# Substitutions in a minibinder against a HEPN AbiU2-like protein

The starting design is an 80-residue minibinder that lays three strands against a HEPN AbiU2-like domain-containing protein from Alphaproteobacteria.

Target: MSDVPQIIRSSIESLLELGVNFRLHRHLFDRHGAEFRNLLAELHINYPVHSLGIIATPTNIEKYHFLHDQEMVAPEQIVHMVGDPIYDAAMAAYAFTIVEMCGDEVAARVKPKATKQRAWHTGIRQKEELPLGEAISQRAKFAKPFDGDVNLVNATSVIRLARMKAARNEFAHQGNPTLGFGQFLEDALAVLSQIYFLCLPEETHLKIYPWEVLIDKWEDGNFEHTEEPD

Starting binder: RVEIELDSDDVEAARAAMAAGEDPYTVGAEHDDGLDVDVDLEVDGNDLDIRIDINGFVLVLSANAPPSFSKKIIIEVPPF

Co-folded model of the target and the binder:
């Protein structure tokens, strides 16, 4: 119990660091996307499609979508697959892993004698838009891994977790997730804070130490003139 | 450094704003110069979401808001 606050705070800080990396990557990619597209076009020219050797079938076509034989993969299609939806899905998968590991580690501290072999969140239905009535009924499943008071679980936290689970699985199945990384990150942070206050209901303070943030400098595109720390 | 103090008056004001269909209730924060901080509360019954936006980075904290609610949130922004 005594190290539960640190586990959750550390996970929140990891999510915030991930958010900084995501925003940096997005800004740099947007500014240099034309150069990246030209490089991918050169690689395609130097890498004939037939050398990829992949024959898509109806059952695996989405697995090989960006390698599918249209004789030539358009550079814009490659940039799209690498840039927005694939990168967002990878970042979301990592963010979800942080949430999963945090909850499992906390649950193990709260219930050390439990012989659980499944992730803490397995009882929560995965659904893009979980109805409020179902969210209310599933609060008990959210609280159970932490031996928590159901009345301290927000229905919105259940809804956020449910759509995070759906979004992660939709990308793996269709390659077109409906939830962007920004919203995914907000949901992840809300779920971790819910675990924090569920486990520490008497706690009146939450103190976190995010990594250094230079957002204004990055948005101006002036990294060369970033002020040195004193 | 960002410091946000919330009490039951803030929660009740947020609850009233939600009931009236108004924009989310905004709470003041004490913060270092050079930070752009917005804090909004969304309340449904005892379900409280605290949305903290610092220079475009959003932190959402979900908490239960009983009648004697009191929370203090401290975010340390180290020098860059």
């Amino acid at each position: 119990m005594s190290d539960v606050p640190q586990i959750i705070r550390s996970s929140i800080e990891s999510l915030l660091e991930l958010g900084v990396n995501f925003r940096l990557h997005r800004h740099l990619f947007d500014r240099h996307g034309a150069e990246f597209r030209n490089l991918l076009a050169e690689l395609h020219i130097n890498y004939p499609v037939h050398s990829l050797g992949i024959i898509a079938t109806p059952t695996n076509i989405e697995k090989y979508h960006f390698l599918h034989d249209q004789e030539m993969v358009a550079p814009e299609q490659i940039v799209h697959m690498v840039g927005d939806p694939i990168y967002d899905a990878a970042m979301a998968a990592y963010a979800f892993t942080i949430v999963e590991m945090c909850g499992d580690e906390v649950a193990a501290r709260v219930k050390p004698k439990a012989t659980k072999q499944r992730a803490w969140h397995t009882g929560i239905r995965q659904k893009e838009e979980l109805p409020l009535g179902e969210a209310i009924s599933q609060r008990a499943k959210f609280a159970k891994p932490f031996d928590g008071d159901v009345n301290l679980v927000n229905a919105t936290s259940v809804i956020r977790l449910a759509r995070m689970k759906a979004a992660r699985n939709e990308f793996a199945h269709q390659g077109n997730p409906t939830l962007g990384f920004g919203q995914f990150l907000e949901d992840a942070l809300a779920v971790l804070s819910q675990i924090y206050f569920l486990c520490l209901p008497e706690e009146t303070h939450l103190k976190i130490y995010p990594w250094e943030v230079l957002i204004d400098k990055w948005e101006d595109g002036n990294f060369e003139h970033t002020e040195e720390p004193d | 450094r960002v410091e946000i103090e919330l009490d039951s008056d803030d929660v009740e004001a947020a609850r009233a704003a939600m009931a009236a269909g108004e924009d989310p209730y905004t709470v003041g924060a004490e913060h270092d110069d050079g930070l752009d901080v917005d804090v909004d509360l969304e309340v449904d019954g005892n379900d409280l979401d605290i949305r903290i936006d610092i220079n475009g980075f959003v932190l959402v904290l979900s908490a239960n808001a009983p009648p004697s609610f009191s929370k203090k949130i401290i975010i340390e922004v180290p020098p860059f």

Binder strand 3 forms salt bridges with target Arg160 and Glu186. Strand 4 follows the target helix bearing Ala190 and Phe197, while strand 5 pairs backbone to backbone with target residues 204 to 208. All structures and outcomes here are computed predictions rather than laboratory measurements.

Each round alters the parent sequence, meaning the best design so far.

## Round 1: Val60 to Asp, Leu61 to Phe

This pair is predicted to be very harmful. In the parent, Val60 rests against target Glu186 and Ala190, and Leu61 against target Ser193 and Leu206. The variant cannot be placed reliably. Aspartate may be repelled by the glutamate, or phenylalanine may be too bulky.

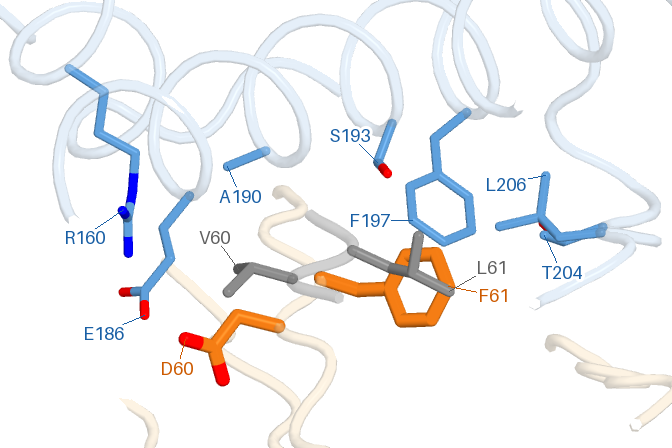
Val60 to Asp and Leu61 to Phe, with old side chains gray, new ones orange, and target residues, including Glu186 and Leu206, blue. Dashes in these pictures mark polar contacts in a single prediction; some don't hold up in repeat predictions, and the text doesn't count them.

## Round 2: Val60 to Tyr, Ser62 to Glu, Ile75 to Phe

The variant is inferior by the score. Binder Ser62 originally hydrogen-bonds to target Ser157, and Ile75 touches target Ile208 and Pro210. All three replacements are larger, so crowding could explain why no convincing arrangement emerges.

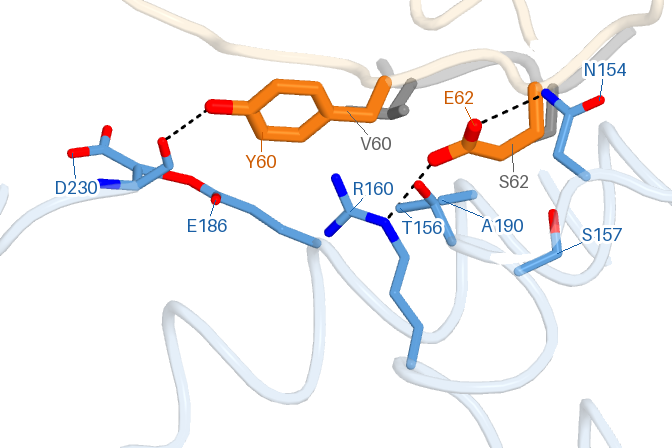
Val60 to Tyr and Ser62 to Glu near target Ser157, Glu186 and Ala190.

## Round 3: Phe57 to Met, Ser70 to Arg

These substitutions are predicted to be harmless, and the parent stays. Met57 exchanges phenylalanine's contacts with target Val20, Arg23 and Ile215 for target Leu16, suggesting an adaptable patch. Binder position 70 only grazes target Thr204 either way.

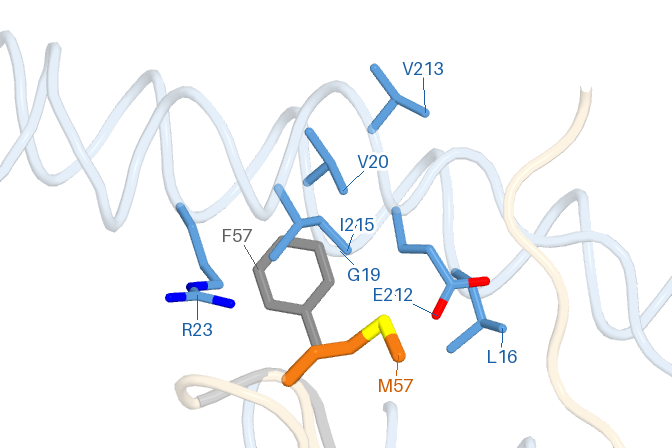
Phe57 to Met beside target Leu16, Val20 and Arg23.

## Round 4: Leu61 to Pro

By the score, proline is far inferior. Leucine lies against target Ser193 and Leu206, whereas the variant has no dependable placement. Proline lacks a backbone NH and probably distorts strand 4.

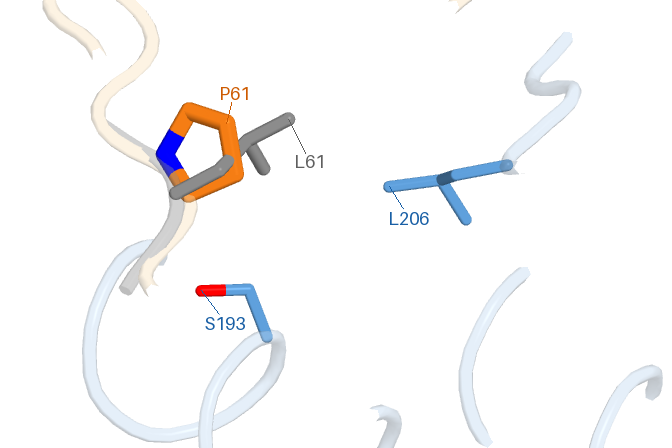
Leu61 to Pro, overlaid on the parent's pose, near target Ser193 and Leu206.

## Round 5: Asp49 to Arg, Ser62 to Tyr

Together these are predicted to be severely harmful. Binder Asp49 normally pairs with target Arg160, and Ser62 fits against target Ser157 and Ala190. Docking becomes uncertain, plausibly through repulsion between arginines, an oversized ring, or both.

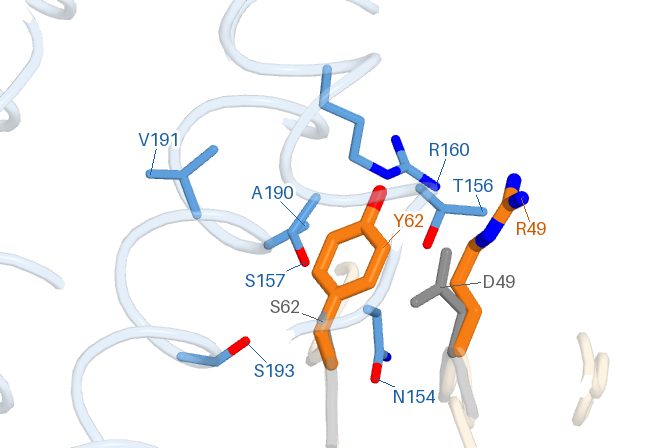
Asp49 to Arg and Ser62 to Tyr, overlaid on the parent's pose, near target Arg160 and Ser157.

## Round 6: Ser62 to Ala, Ala63 to Leu, Pro66 to Arg

This combination is superior by the score and becomes the parent sequence. Ala62 gives up the hydrogen bond to target Ser157 and settles against target Gln194. Leu63 keeps alanine's contacts with target Asn154 and Phe197 while offering more nonpolar surface. Arg66 forms a salt bridge with target Glu202, where proline had no lasting contact. Any of these might outweigh the backbone bond lost between binder Lys72 and target Leu206.

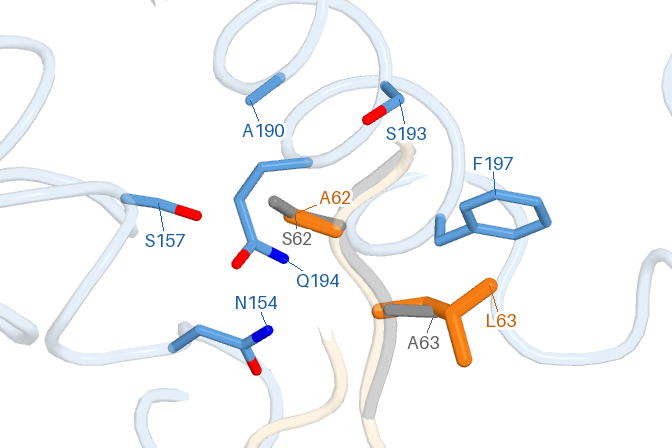
Ser62 to Ala and Ala63 to Leu beside target Ser157, Gln194 and Phe197.

## Round 7: Lys71 to Leu

Leucine is predicted to be very helpful and is carried forward. It loses lysine's hydrogen bond to the backbone of target Glu203, but retains target Phe197 and Thr204 and adds His205. A nonpolar side chain probably suits the aromatic ring better than a charged one. Backbone bonds also form from binder Ala62 to target Gln194 and from binder Lys72 to target Leu206, suggesting better seating of both strands.

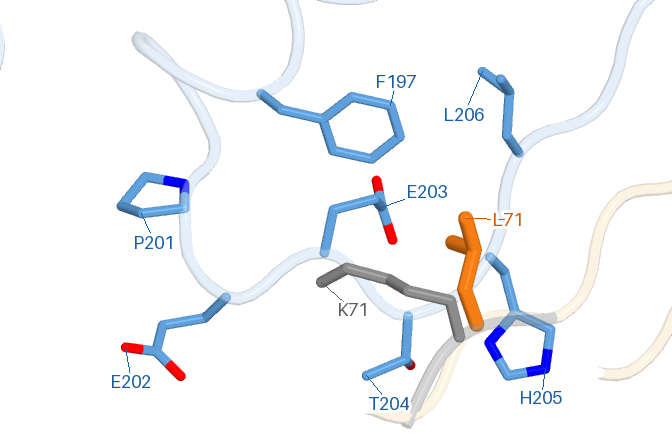
Lys71 to Leu beside target Phe197, Thr204 and His205.

## Round 8: Asp47 to Trp

This substitution is far inferior by the score. Aspartate touches target Asn154 and hydrogen-bonds to the backbone of target Ala155, at the start of a helix. Tryptophan cannot accept that bond and is much larger, which may explain the absence of a credible complex.

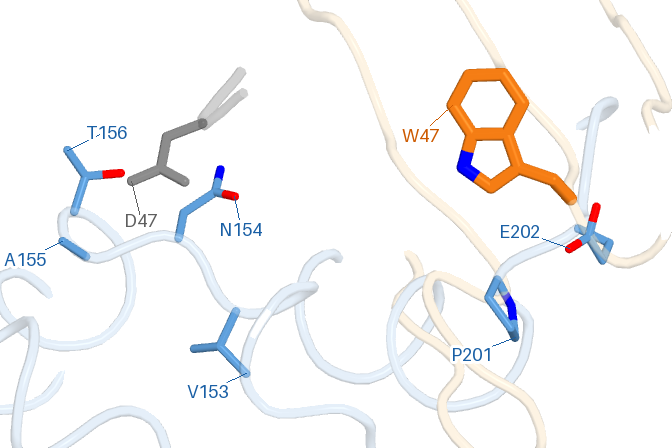
Asp47 to Trp, overlaid on the parent's pose, near target Asn154 and Ala155.

## Round 9: Leu48 to Met, Ala62 to Leu

The pair is predicted to be strongly harmful. Binder Leu48 bonds to target Asn154 through its backbone, while Ala62 sits close against the target helix. The variant's position is unresolved. Crowding by Leu62 is a reasonable suspicion, although methionine may contribute.

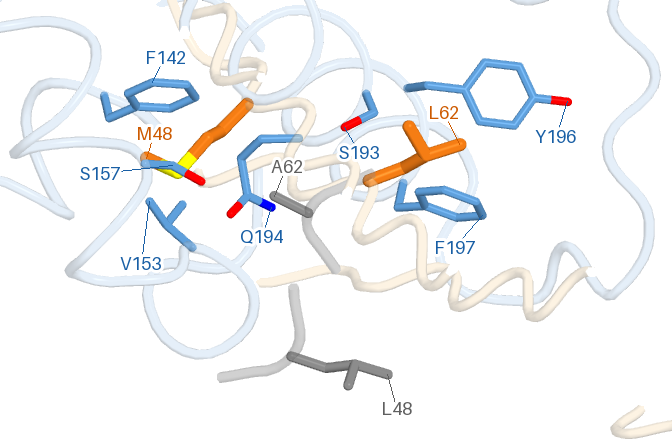
Leu48 to Met and Ala62 to Leu, overlaid on the parent's pose, near target Val153, Ser193 and Gln194.

## Round 10: Asn64 to Val, Ile74 to Glu

These changes are predicted to be helpful, and both enter the parent sequence. Val64 surrenders a hydrogen bond to the backbone of target Asn151 but extends its packing from target Leu152 to Val153 and Asn154. Glu74 preserves the strand pairing and trades contact with target Lys207 for hydrogen bonds to target His205 and Tyr209. Either substitution could supply the gain.

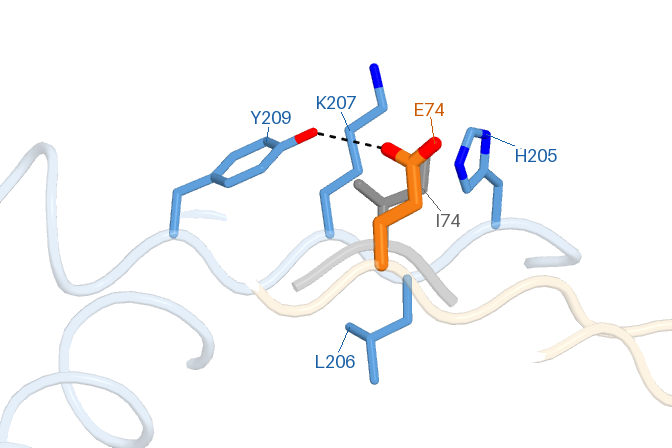
Ile74 to Glu beside target His205, Lys207 and Tyr209.

## Round 11: Ala62 to Ser, Ile73 to Val, Glu76 to Ser

By the score, this trio is far inferior. In the parent, Ala62 meets target Ala190, Ile73 merely brushes target Leu206, and Glu76 lies against target Tyr209. No trustworthy pose remains. The contacts do not explain so large a loss, especially since earlier parents accommodate Ser62.

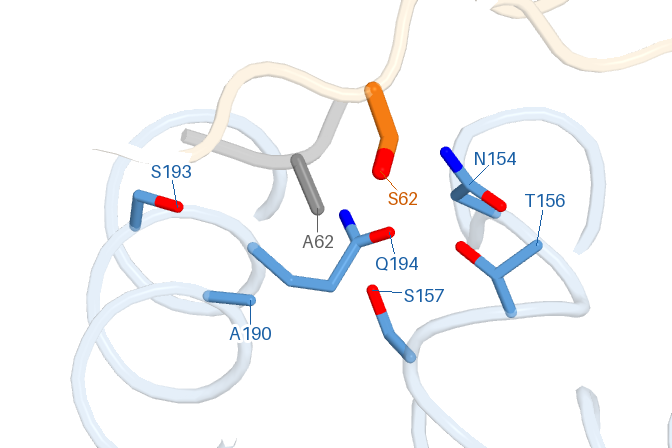
Ala62 to Ser, overlaid on the parent's pose, near target Ser157 and Ala190.

## Round 12: Ser70 to Lys, Lys72 to Glu

The changes are predicted to be harmless but are not kept. Binder position 70 remains peripheral. Glu72 adds a hydrogen bond to target His205 and retains the backbone bonds to target Thr204 and Leu206, which probably matter more than its charge.

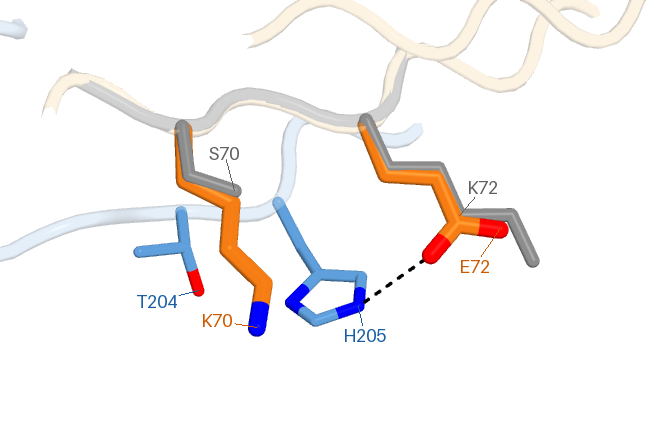
Ser70 to Lys and Lys72 to Glu beside target Thr204 and His205.

## Round 13: Phe57 to Leu, Leu59 to Ile

The variant is about level by the score, leaving the parent in place. Leu57 keeps target Gly19 and Arg23 but loses Leu16, Val20 and Leu185. Binder Ile59, like leucine, touches target Leu16 and Leu189. This region appears to accept varied hydrophobic shapes.

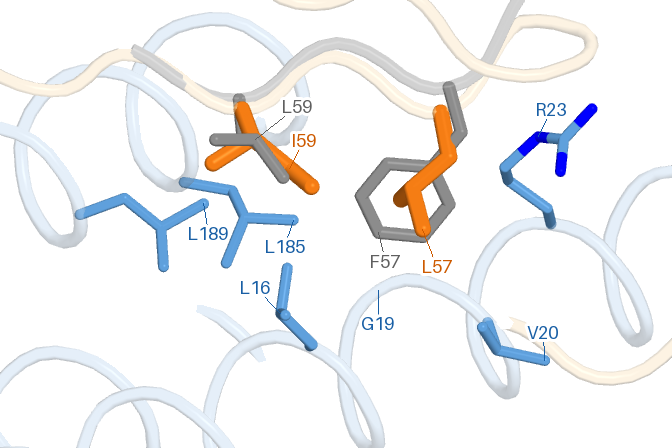
Phe57 to Leu and Leu59 to Ile near target Leu16, Arg23 and Leu189.

## Round 14: Asp49 to Glu, Ser70 to Gln

This pair is predicted to be harmless, and the parent is unchanged. Glu49 loses a hydrogen bond to target Asn154 but still bonds to target Thr156 and Arg160, suggesting that charge matters more than length. Binder Gln70, like serine, hardly reaches the target.

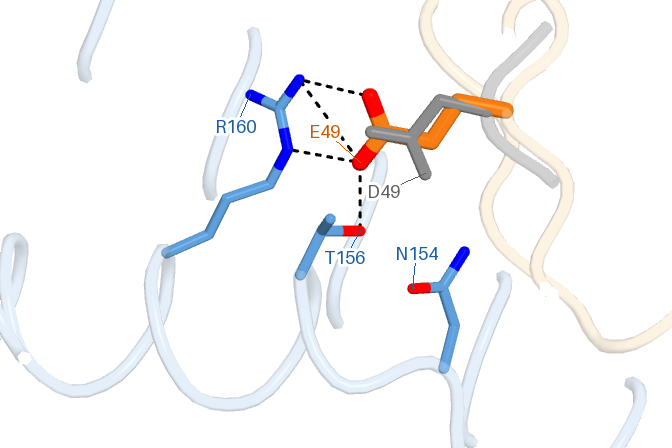
Asp49 to Glu beside target Asn154, Thr156 and Arg160.

## Round 15: Ala62 to Ser, Val64 to Asn

Restoring these starting residues is inferior by the score. Ser62 keeps alanine's contacts, while Asn64 regains its bond to target Asn151 and loses packing against target Val153 and Asn154. That lost packing is a likely cause, though a cost from the serine hydroxyl cannot be excluded.

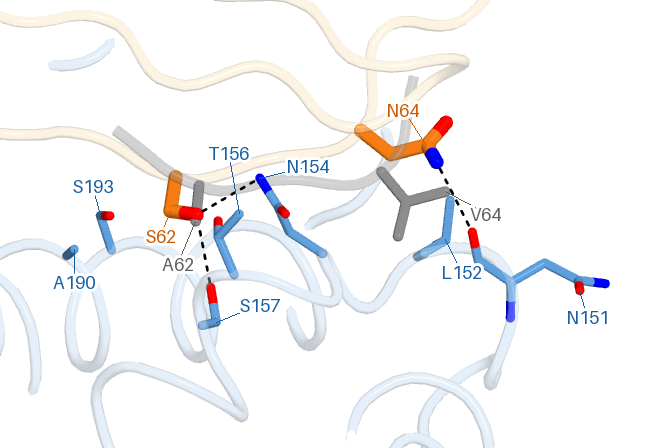
Ala62 to Ser and Val64 to Asn near target Asn151, Leu152 and Ala190.

## Round 16: Val64 to Asn, Leu71 to Ser

The combination is predicted to be very harmful. Asn64 makes the same trade as before. Ser71 loses leucine's contact with target Phe197 and scarcely reaches target Thr204, and binder Ala62 loses its backbone bond to target Gln194. The steeper decline than in round 15 points to the missing leucine.

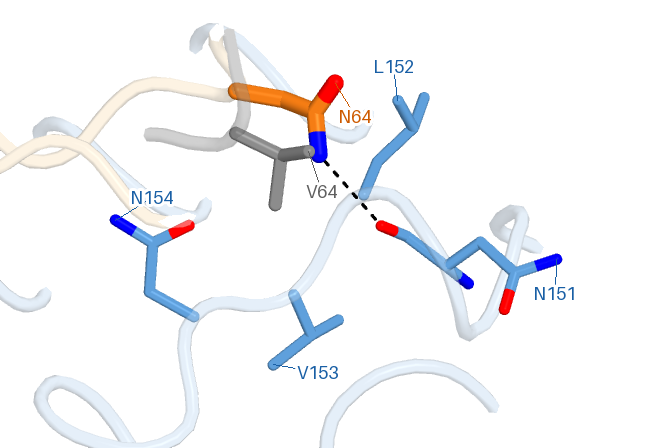
Val64 to Asn beside target Asn151, Leu152, Val153 and Asn154.

## The resulting design

The best design comes from round 10 and carries Ala62, Leu63, Val64, Arg66, Leu71 and Glu74. It is far superior to the start by the score, and its interface is predicted with confidence.

Final binder: RVEIELDSDDVEAARAAMAAGEDPYTVGAEHDDGLDVDVDLEVDGNDLDIRIDINGFVLVLALVARPSFSLKIEIEVPPF

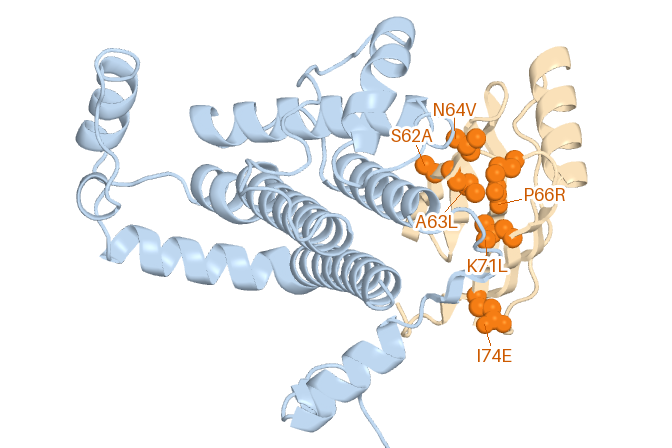
The final complex, with the target pale blue, the binder pale orange, and side chains that differ from the start as orange spheres.

## What this target wants

The predictions favor nonpolar binder residues around target Phe197 and the loop at target Leu152. Leu71 has the clearest support, while Leu63 and Val64 improve the design only as tested in combinations. The same caveat applies to Ala62 against the helix, Arg66 near target Glu202, and Glu74 between target His205 and Tyr209.

The favored designs also keep Asp47 at the start of the target helix, an acidic residue at binder position 49 facing target Arg160, compact aliphatic residues at binder positions 60 and 61, and backbone pairing through positions 72, 74 and 76. Binder positions 57 and 59 tolerate the hydrophobic alternatives tried, and 70 and 72 tolerate changes of charge.

The predictions argue against proline at binder position 61 and tryptophan at 47. Less directly, they discourage anything bulky at 62, aspartate or aromatic rings in the 60–61 stretch, a positive charge at 49, and a small polar residue at 71.